The target is a chemosensory protein from Blattodea.

Target sequence: MELQMKLCLGLALFTTIAAESTQSFKDGVEPHLKKCMEKVVDATEDDFNAVYNRNPLETHSARCLLKCLYGELDALLPDGRIKSGDDLMPIMEKLYGFKEFKTVMRTQIVNQCVDMVNSGEARDCELASDLIHCVMQHY

Starting binder sequence: SDGMVFLFRMLLRQFLRWLMEEFPGILDEGELEEMVDEHAEEFRRDLPDAENEEEALRLIAEGFQRAGQVFARMVEEKEEAEAQ

Predicted complex (target, then binder):
């Protein structure tokens, strides 16, 4: 295949995947976040939108929404710690809507972040927030 | 948002690997990660200018286009070197 033709096809394909993955994430989390709004005291529409749009979580209640979402997605162990990166990959693949997620995410990085935050002093809502921050910093 | 930078990194890596299926040997794993890091940092710096999700997705497309052109130049340079 000619180089420029492959570039054009790839650009179209991967920009479409970016848009579809963004919508897939939103569709997947919305019902869970709506349930979580009923459970997390003081959660506001701004907190919902921060989690929904994957913006930085600046309030305690937004971080608690994230923790509640983790529970809804079966990402938590019975003691409240976060499941391993290997256990998280199928959840993320389903949420973002593409099969190659664990190759792209590099499961080892997620495992390292899980180990770090689980071993730290943060609990509950701050634990959930610390995980997402670590993963997003290190890809 | 941090989520958009994350998405950018994930998909740029996949895009470059998809290109390498047809043009193998252009990037090793270290070079691939350097390229992803450099373009993701540029995207991160530009992202605050996006007023909404549609603009953020356009910045993703622009970043993919720039990285793709860098890749294309590397392919052309390798092909020229092999022809000599």
């Amino acid at each position: 295949m000619e180089l420029q033709m492959k570039l054009c096809l790839g650009l179209a394909l991967f920009t479409t995947i970016a848009a579809e993955s963004t919508q897939s994430f939103k569709d997947g989390v919305e019902p869970h976040l709506k349930k979580c709004m009923e459970k997390v005291v003081d959660a506001t529409e701004d907190d919902f939108n921060a989690v929904y749009n994957r913006n930085p979580l600046e309030t305690h209640s937004a971080r608690c929404l994230l923790k509640c979402l983790y529970g809804e997605l079966d990402a938590l162990l019975p003691d409240g710690r976060i499941k391993s990166g290997d256990d998280l990959m199928p959840i993320m693949e389903k949420l973002y809507g593409f099969k190659e997620f664990k190759t792209v995410m590099r499961t080892q990085i997620v495992n390292q972040c899980v180990d770090m935050v689980n071993s730290g002093e943060a609990r509950d809502c701050e634990l959930a927030s610390d995980l997402i921050h670590c993963v997003m910093q290190h890809y | 948002s941090d989520g958009m930078v994350f998405l950018f990194r994930m998909l740029l890596r996949q895009f470059l690997r998809w290109l390498m299926e047809e043009f193998p040997g252009i990037l090793d794993e270290g070079e691939l990660e350097e390229m992803v890091d450099e373009h993701a940092e540029e995207f991160r710096r530009d992202l605050p200018d996006a007023e909404n999700e549609e603009e953020a997705l356009r910045l993703i497309a622009e970043g993919f286009q720039r990285a793709g052109q860098v890749f294309a130049r590397m392919v052309e340079e390798k092909e020229e070197a092999e022809a000599q």

Nothing here has been tested at the bench: all structures and effects on binding are computed predictions.

## Step 1: S1K, R13K, L19Q, E22T

S1K, R13K, L19Q and E22T versus the starting design: much weaker predicted binding. On the binder's first helix, Thr22 offers target Lys6 a hydrogen bond where Glu22 made a salt bridge, and polar Gln19 replaces a leucine against target Leu7. Binder Lys1 loses touch with target Asn55, and binder Lys13 with target Arg106. The lost charge pair and poorer hydrophobic match are plausible causes, though neither is isolated. The starting design remains the current lead.

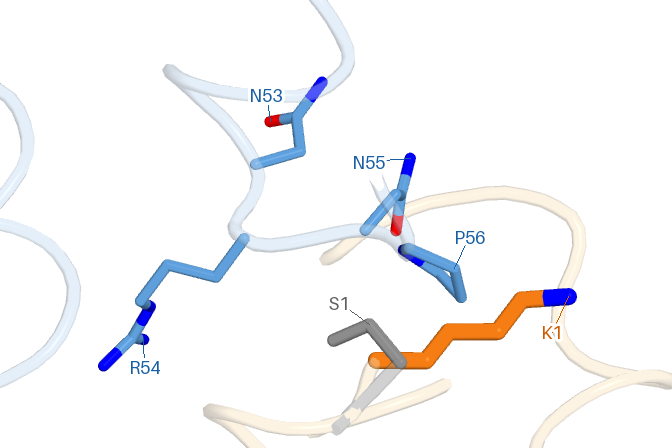
S1K beside target Asn53, Arg54, Asn55 and Pro56, with the old side chain gray, the new one orange and target residues blue. Throughout, dashed lines are the polar contacts of just the one model drawn; the discussion ignores those that don't recur across predictions.

## Step 2: G30E

The predicted outcome of G30E is no real change in binding. Neither glycine nor glutamate at this site on the binder's second helix keeps hold of the target, which probably explains the indifference. The mutation is not kept.

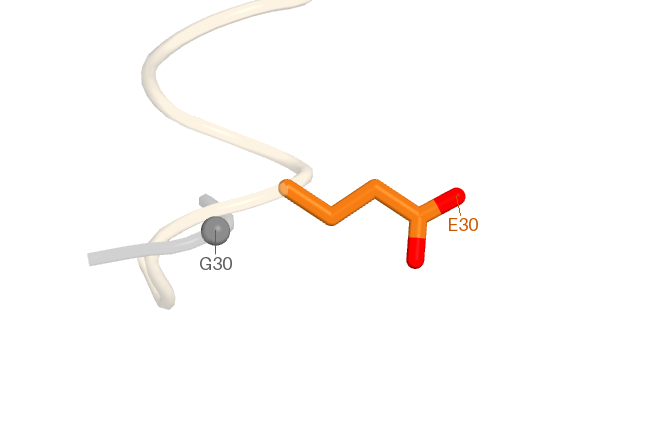
G30E, with no target residue close enough to be drawn.

## Step 3: G68F

The binder bearing G68F is predicted to engage the target far less tightly than the current lead does. Gly68, on the binder's third helix, only grazes target Leu7, whereas phenylalanine presses against target Leu3 and Leu7. Meanwhile binder Leu19 loses target Leu7, and binder Glu22 loses its hydrogen bond to the backbone of target Met1. The ring seems to win its contacts by crowding existing ones, and it is dropped.

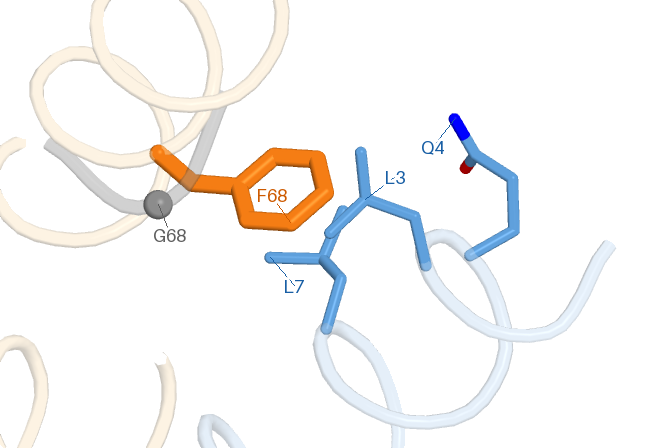
G68F near target Leu3, Gln4 and Leu7.

## Step 4: L7I

With L7I, the binder is a comparable hit to the current lead in predicted binding. Leu7 on the binder's first helix rests against target Ala18, and isoleucine also reaches target Thr22 and Tyr96. The wider contact brings no evident benefit, so leucine stays.

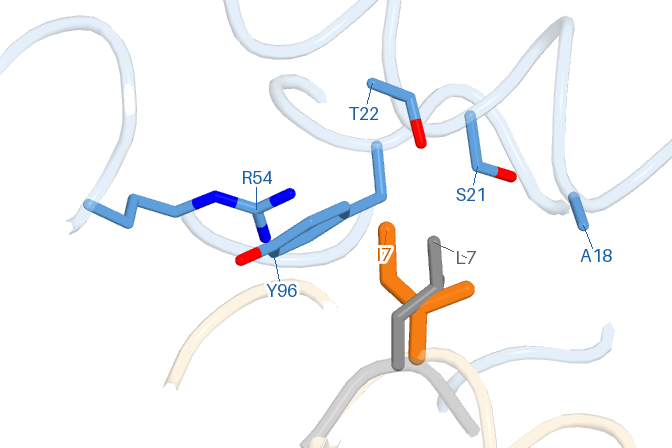
L7I among target Ala18, Ser21, Thr22, Arg54 and Tyr96.

## Step 5: L7H

L7H versus the current lead: equivalent predicted binding. Histidine leaves target Ala18, hydrogen-bonds to target Ser21 and Arg54, and touches target Thr22 and Tyr96. Elsewhere, backbone hydrogen bonds disappear between binder Gly3 and target Arg54, and between binder Trp18 and target Lys6. Gains and losses may cancel at a site with both polar and nonpolar partners on offer. Histidine is not adopted.

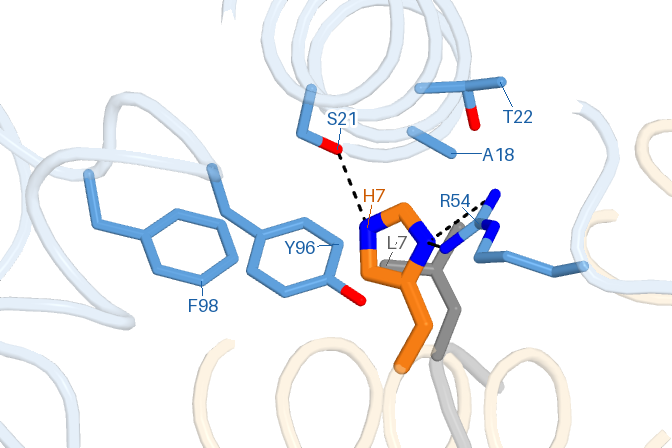
L7H among target Ala18, Ser21, Thr22, Arg54 and Tyr96.

## Step 6: L57V

The computed outcome of L57V is essentially unchanged binding. Leu57 on the binder's third helix spans target Ala18 and Ala19, while the shorter valine reaches only Ala19. That bit of hydrophobic coverage appears dispensable, but the current lead stands.

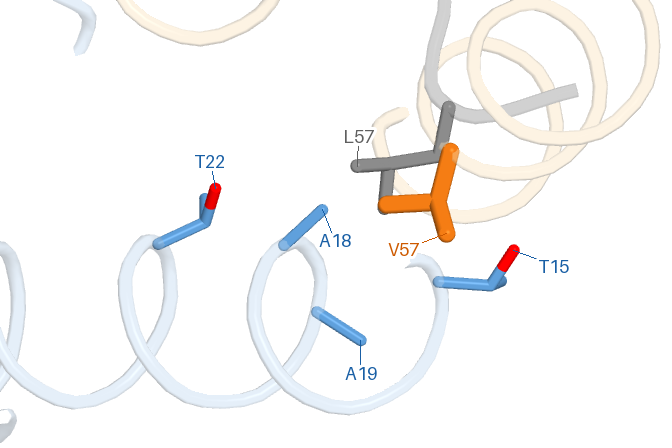
L57V facing target Thr15, Ala18, Ala19 and Thr22.

## Step 7: Q69M

The binder bearing Q69M is expected to engage the target about as tightly as the current lead does. Neither side chain at this third-helix position makes lasting contact, so the added hydrophobic surface presumably goes unused. The binder keeps Gln69.

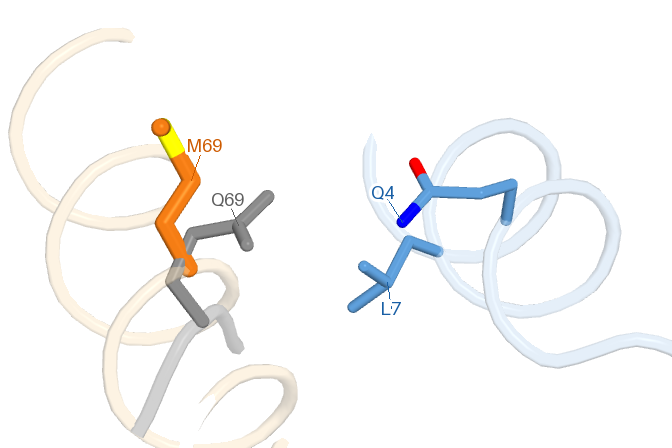
Q69M shown with target Gln4 and Leu7.

## Step 8: W18Y, E22D, F23Y, E53D

With W18Y, E22D, F23Y and E53D, the binder is predicted to be a comparable hit to the current lead. Binder Tyr18 still covers target Gly10 and Phe14, though it misses Leu9. Binder Asp22 and Asp53 preserve the salt bridges to target Lys6 and Lys26, respectively. In the binder's loop, Tyr23 stays against target Leu3 and trades contact with Lys6 for hydrogen bonds to the target backbone. Rings remain rings and acids remain acids, which likely explains the tolerance. None is carried forward.

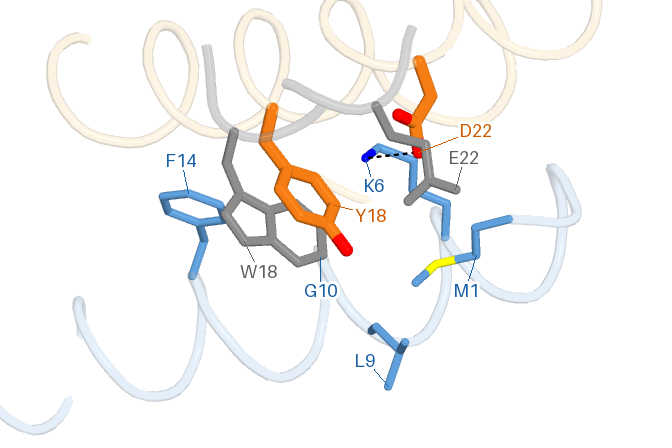
W18Y and E22D with target Met1, Lys6, Leu9, Gly10 and Phe14.

## Step 9: F6R, R9K, L11A, D37Y

F6R, R9K, L11A and D37Y versus the current lead: much weaker predicted binding. The variant cannot be placed reliably on the target, so only the old contacts offer clues. In the current lead, Phe6 nestles among target Met105, Val135, Met136 and Tyr139, and Leu11 meets target Ile17, Ala18 and Phe98. Binder Arg9 lies along target Tyr139, while binder Asp37 has no steady partner. Putting a charge into one hydrophobic patch and withdrawing bulk from another could each be costly. The set is discarded.

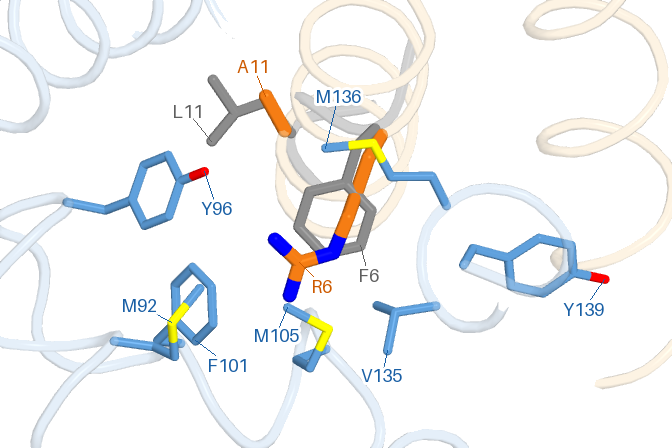
F6R and L11A laid onto the earlier design's pose, with target residues including Met105, Val135, Met136 and Tyr139.

## Step 10: L11H, F15M, A61H, Q69P

The predicted outcome of L11H, F15M, A61H and Q69P is a large loss of binding. The new contacts do not readily explain it: binder His11 and His61 keep their old partners and add hydrogen bonds to target Ser21 and Thr15, respectively, and binder Met15 still meets target Gly10 and Phe14. Burying polar histidines, losing an aromatic ring or straining the third helix with proline might contribute. None of these mutations is kept.

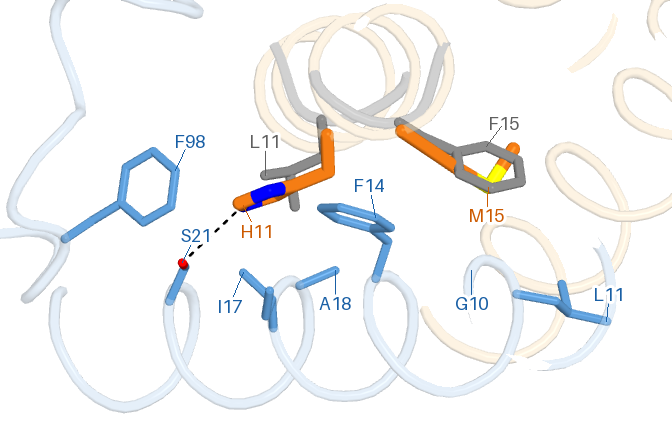
L11H and F15M with target Gly10, Phe14, Ile17, Ala18, Ser21 and Phe98.

## Step 11: M4N, M10I, W18F, E53D

The binder bearing M4N, M10I, W18F and E53D is predicted to engage the target more tightly than the current lead does. On the first helix, Asn4 hydrogen-bonds to target Arg54, which methionine only brushed. Binder Ile10 keeps target Val104 and exchanges Phe101 for Phe98 and Tyr139. Binder Phe18 lets go of target Lys6 but still covers Leu9, Gly10 and Phe14, and binder Asp53 retains the salt bridge to target Lys26. Binder Arg13 also no longer sits near the like charge of target Arg106.

The new hydrogen bond and the branched side chain among aromatic rings are plausible contributors, but the credit cannot be divided. All four mutations enter the current lead.

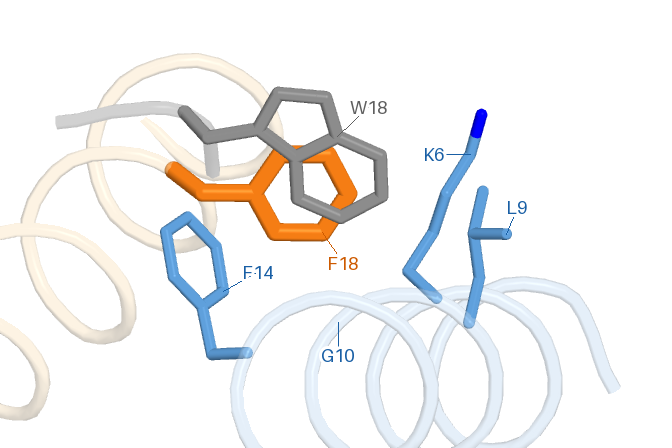
W18F with target Lys6, Leu9, Gly10 and Phe14.

## Step 12: F6G

With F6G, the binder is a weaker predicted hit than the current lead. Binder Phe6 lies against target Met105, Met136 and Tyr139, and glycine holds none of them. The backbone hydrogen bond between binder Gly3 and target Arg54 also goes. This single mutation suggests that the ring anchors the start of the first helix, although glycine may also loosen the helix itself. Phe6 stays.

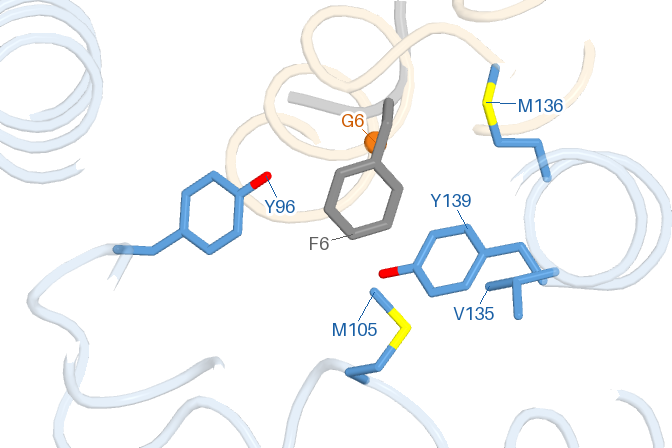
F6G with target Tyr96, Met105, Val135, Met136 and Tyr139.

## Step 13: R9I

R9I versus the current lead: weaker predicted binding. In the current lead, Arg9 on the first helix both lies along target Tyr139 and hydrogen-bonds to its backbone. Isoleucine keeps the nonpolar contact, but its side chain cannot donate that bond, which may account for the loss. A new salt bridge between binder Asp53 and target Arg54 does not make up the difference, and Arg9 is retained.

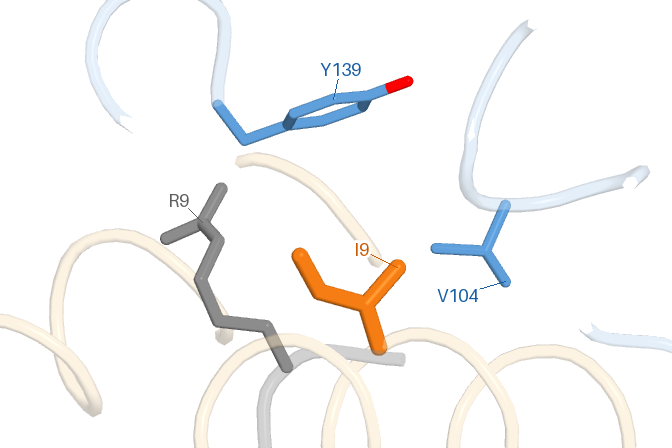
R9I near target Val104 and Tyr139.

## Step 14: G3P, L19F, F23Y, F64M

The modelled outcome of G3P, L19F, F23Y and F64M is a loss of binding. Binder Pro3, which has no amide hydrogen, touches target Arg54, Pro56 and Met136 but lacks glycine's backbone bond to Arg54. Binder Asn4 loses its bond to that arginine too. Binder Phe19 spreads from target Leu7 onto Leu3 and Lys6, binder Tyr23 retains only target Leu3, and binder Met64 swaps target Thr15 for Leu11.

Disruption around target Arg54 is one candidate cause, though step 5 shows that losing the Gly3 bond need not be costly. The current lead is unchanged.

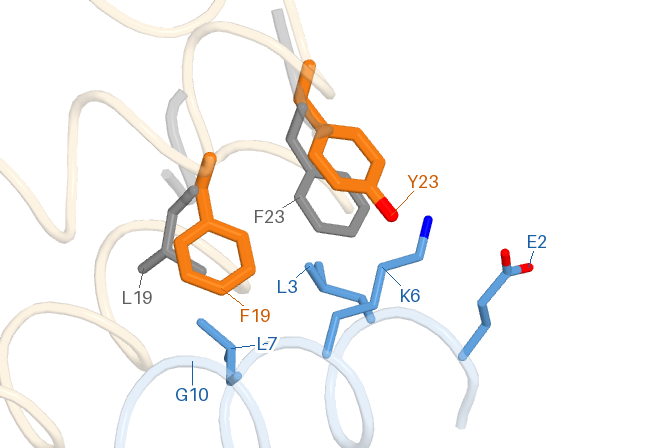
L19F and F23Y with target Glu2, Leu3, Lys6, Leu7 and Gly10.

## Step 15: R9F, E22A, A72G, V75Q

The binder bearing R9F, E22A, A72G and V75Q is expected to engage the target far less tightly than the current lead does. Binder Phe9 loses the hydrogen bond to target Tyr139, as isoleucine did, and binder Ala22 forfeits the salt bridge to target Lys6. On the third helix, Gly72 hardly reaches target Leu3, and Gln75 sets a polar group against it.

Both variants lacking an acid at binder position 22 fare badly, while the aspartate variant holds level. That hints that the charge matters, although no step tests it alone. The set is dropped.

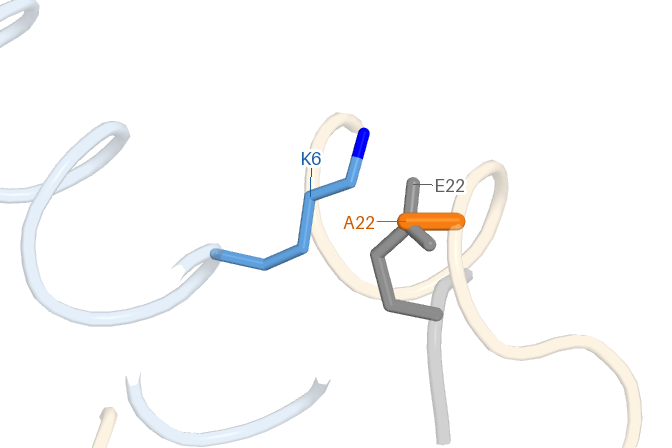
E22A beside target Lys6.

## Step 16: Q14L

With Q14L, the binder is a stronger predicted hit than the current lead. Gln14 on the binder's first helix sits against target Phe14 and Val104, both nonpolar. Leucine keeps these partners and also reaches target Glu100, probably suiting the site because it avoids burying a polar amide. Elsewhere, binder Asn4 gains a hydrogen bond to the backbone of target Asn53, and binder Ile60 meets target Ala18. The mutation is kept.

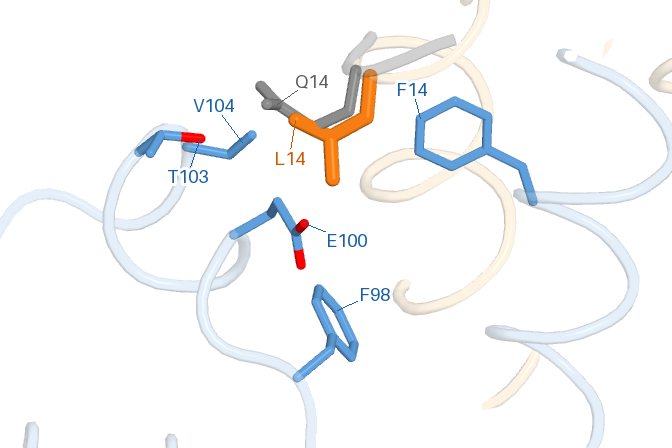
Q14L among target Phe14, Phe98, Glu100, Thr103 and Val104.

## The resulting design and what the target favors

The best design carries M4N, M10I, Q14L, W18F and E53D. It is predicted to bind far better than the starting design, through a confidently modelled interface.

Final sequence: SDGNVFLFRILLRLFLRFLMEEFPGILDEGELEEMVDEHAEEFRRDLPDAENDEEALRLIAEGFQRAGQVFARMVEEKEEAEAQ

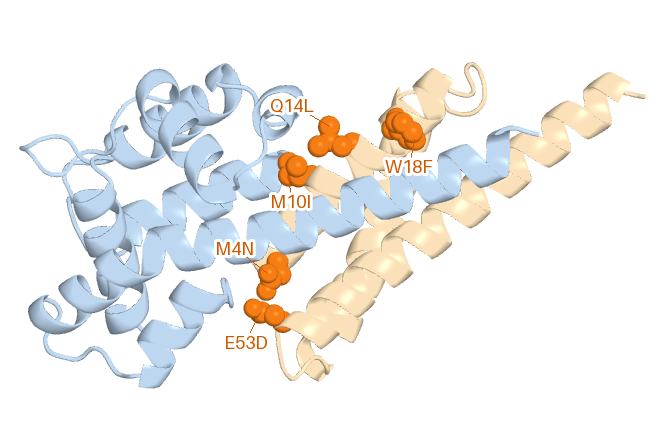
The whole final complex, with the target pale blue, the binder pale orange and side chains that differ from the start as orange spheres.

The predictions favor a continuous hydrophobic face on the binder's first helix. Phe6 fills the patch formed by target Met105, Met136 and Tyr139. Aliphatic Ile10, Leu11 and Leu14 cover target Phe14, Ile17, Phe98 and Val104, while rings at binder positions 15 and 18 lie over target Gly10 and Phe14. Single mutations support Phe6 and Leu14 most directly. Binder Leu19, Phe23, Ala72 and Val75 extend the nonpolar surface to target Leu3 and Leu7.

Around that face, the favored design has specific polar partners: Gly3 and Asn4 for target Arg54, Arg9 for the backbone of target Tyr139, and acids at positions 22 and 53 for target Lys6 and Lys26. Binder positions 7, 30, 57 and 69 tolerate the single mutations tried, without gain.

The predictions argue against a bulky ring at binder position 68, removing the ring at 6, or replacing Arg9 with a nonpolar residue. Less certainly, since the evidence comes from combined mutations, they disfavor polar side chains at 11 and 19, a neutral residue at 22, and proline in the contacting helices.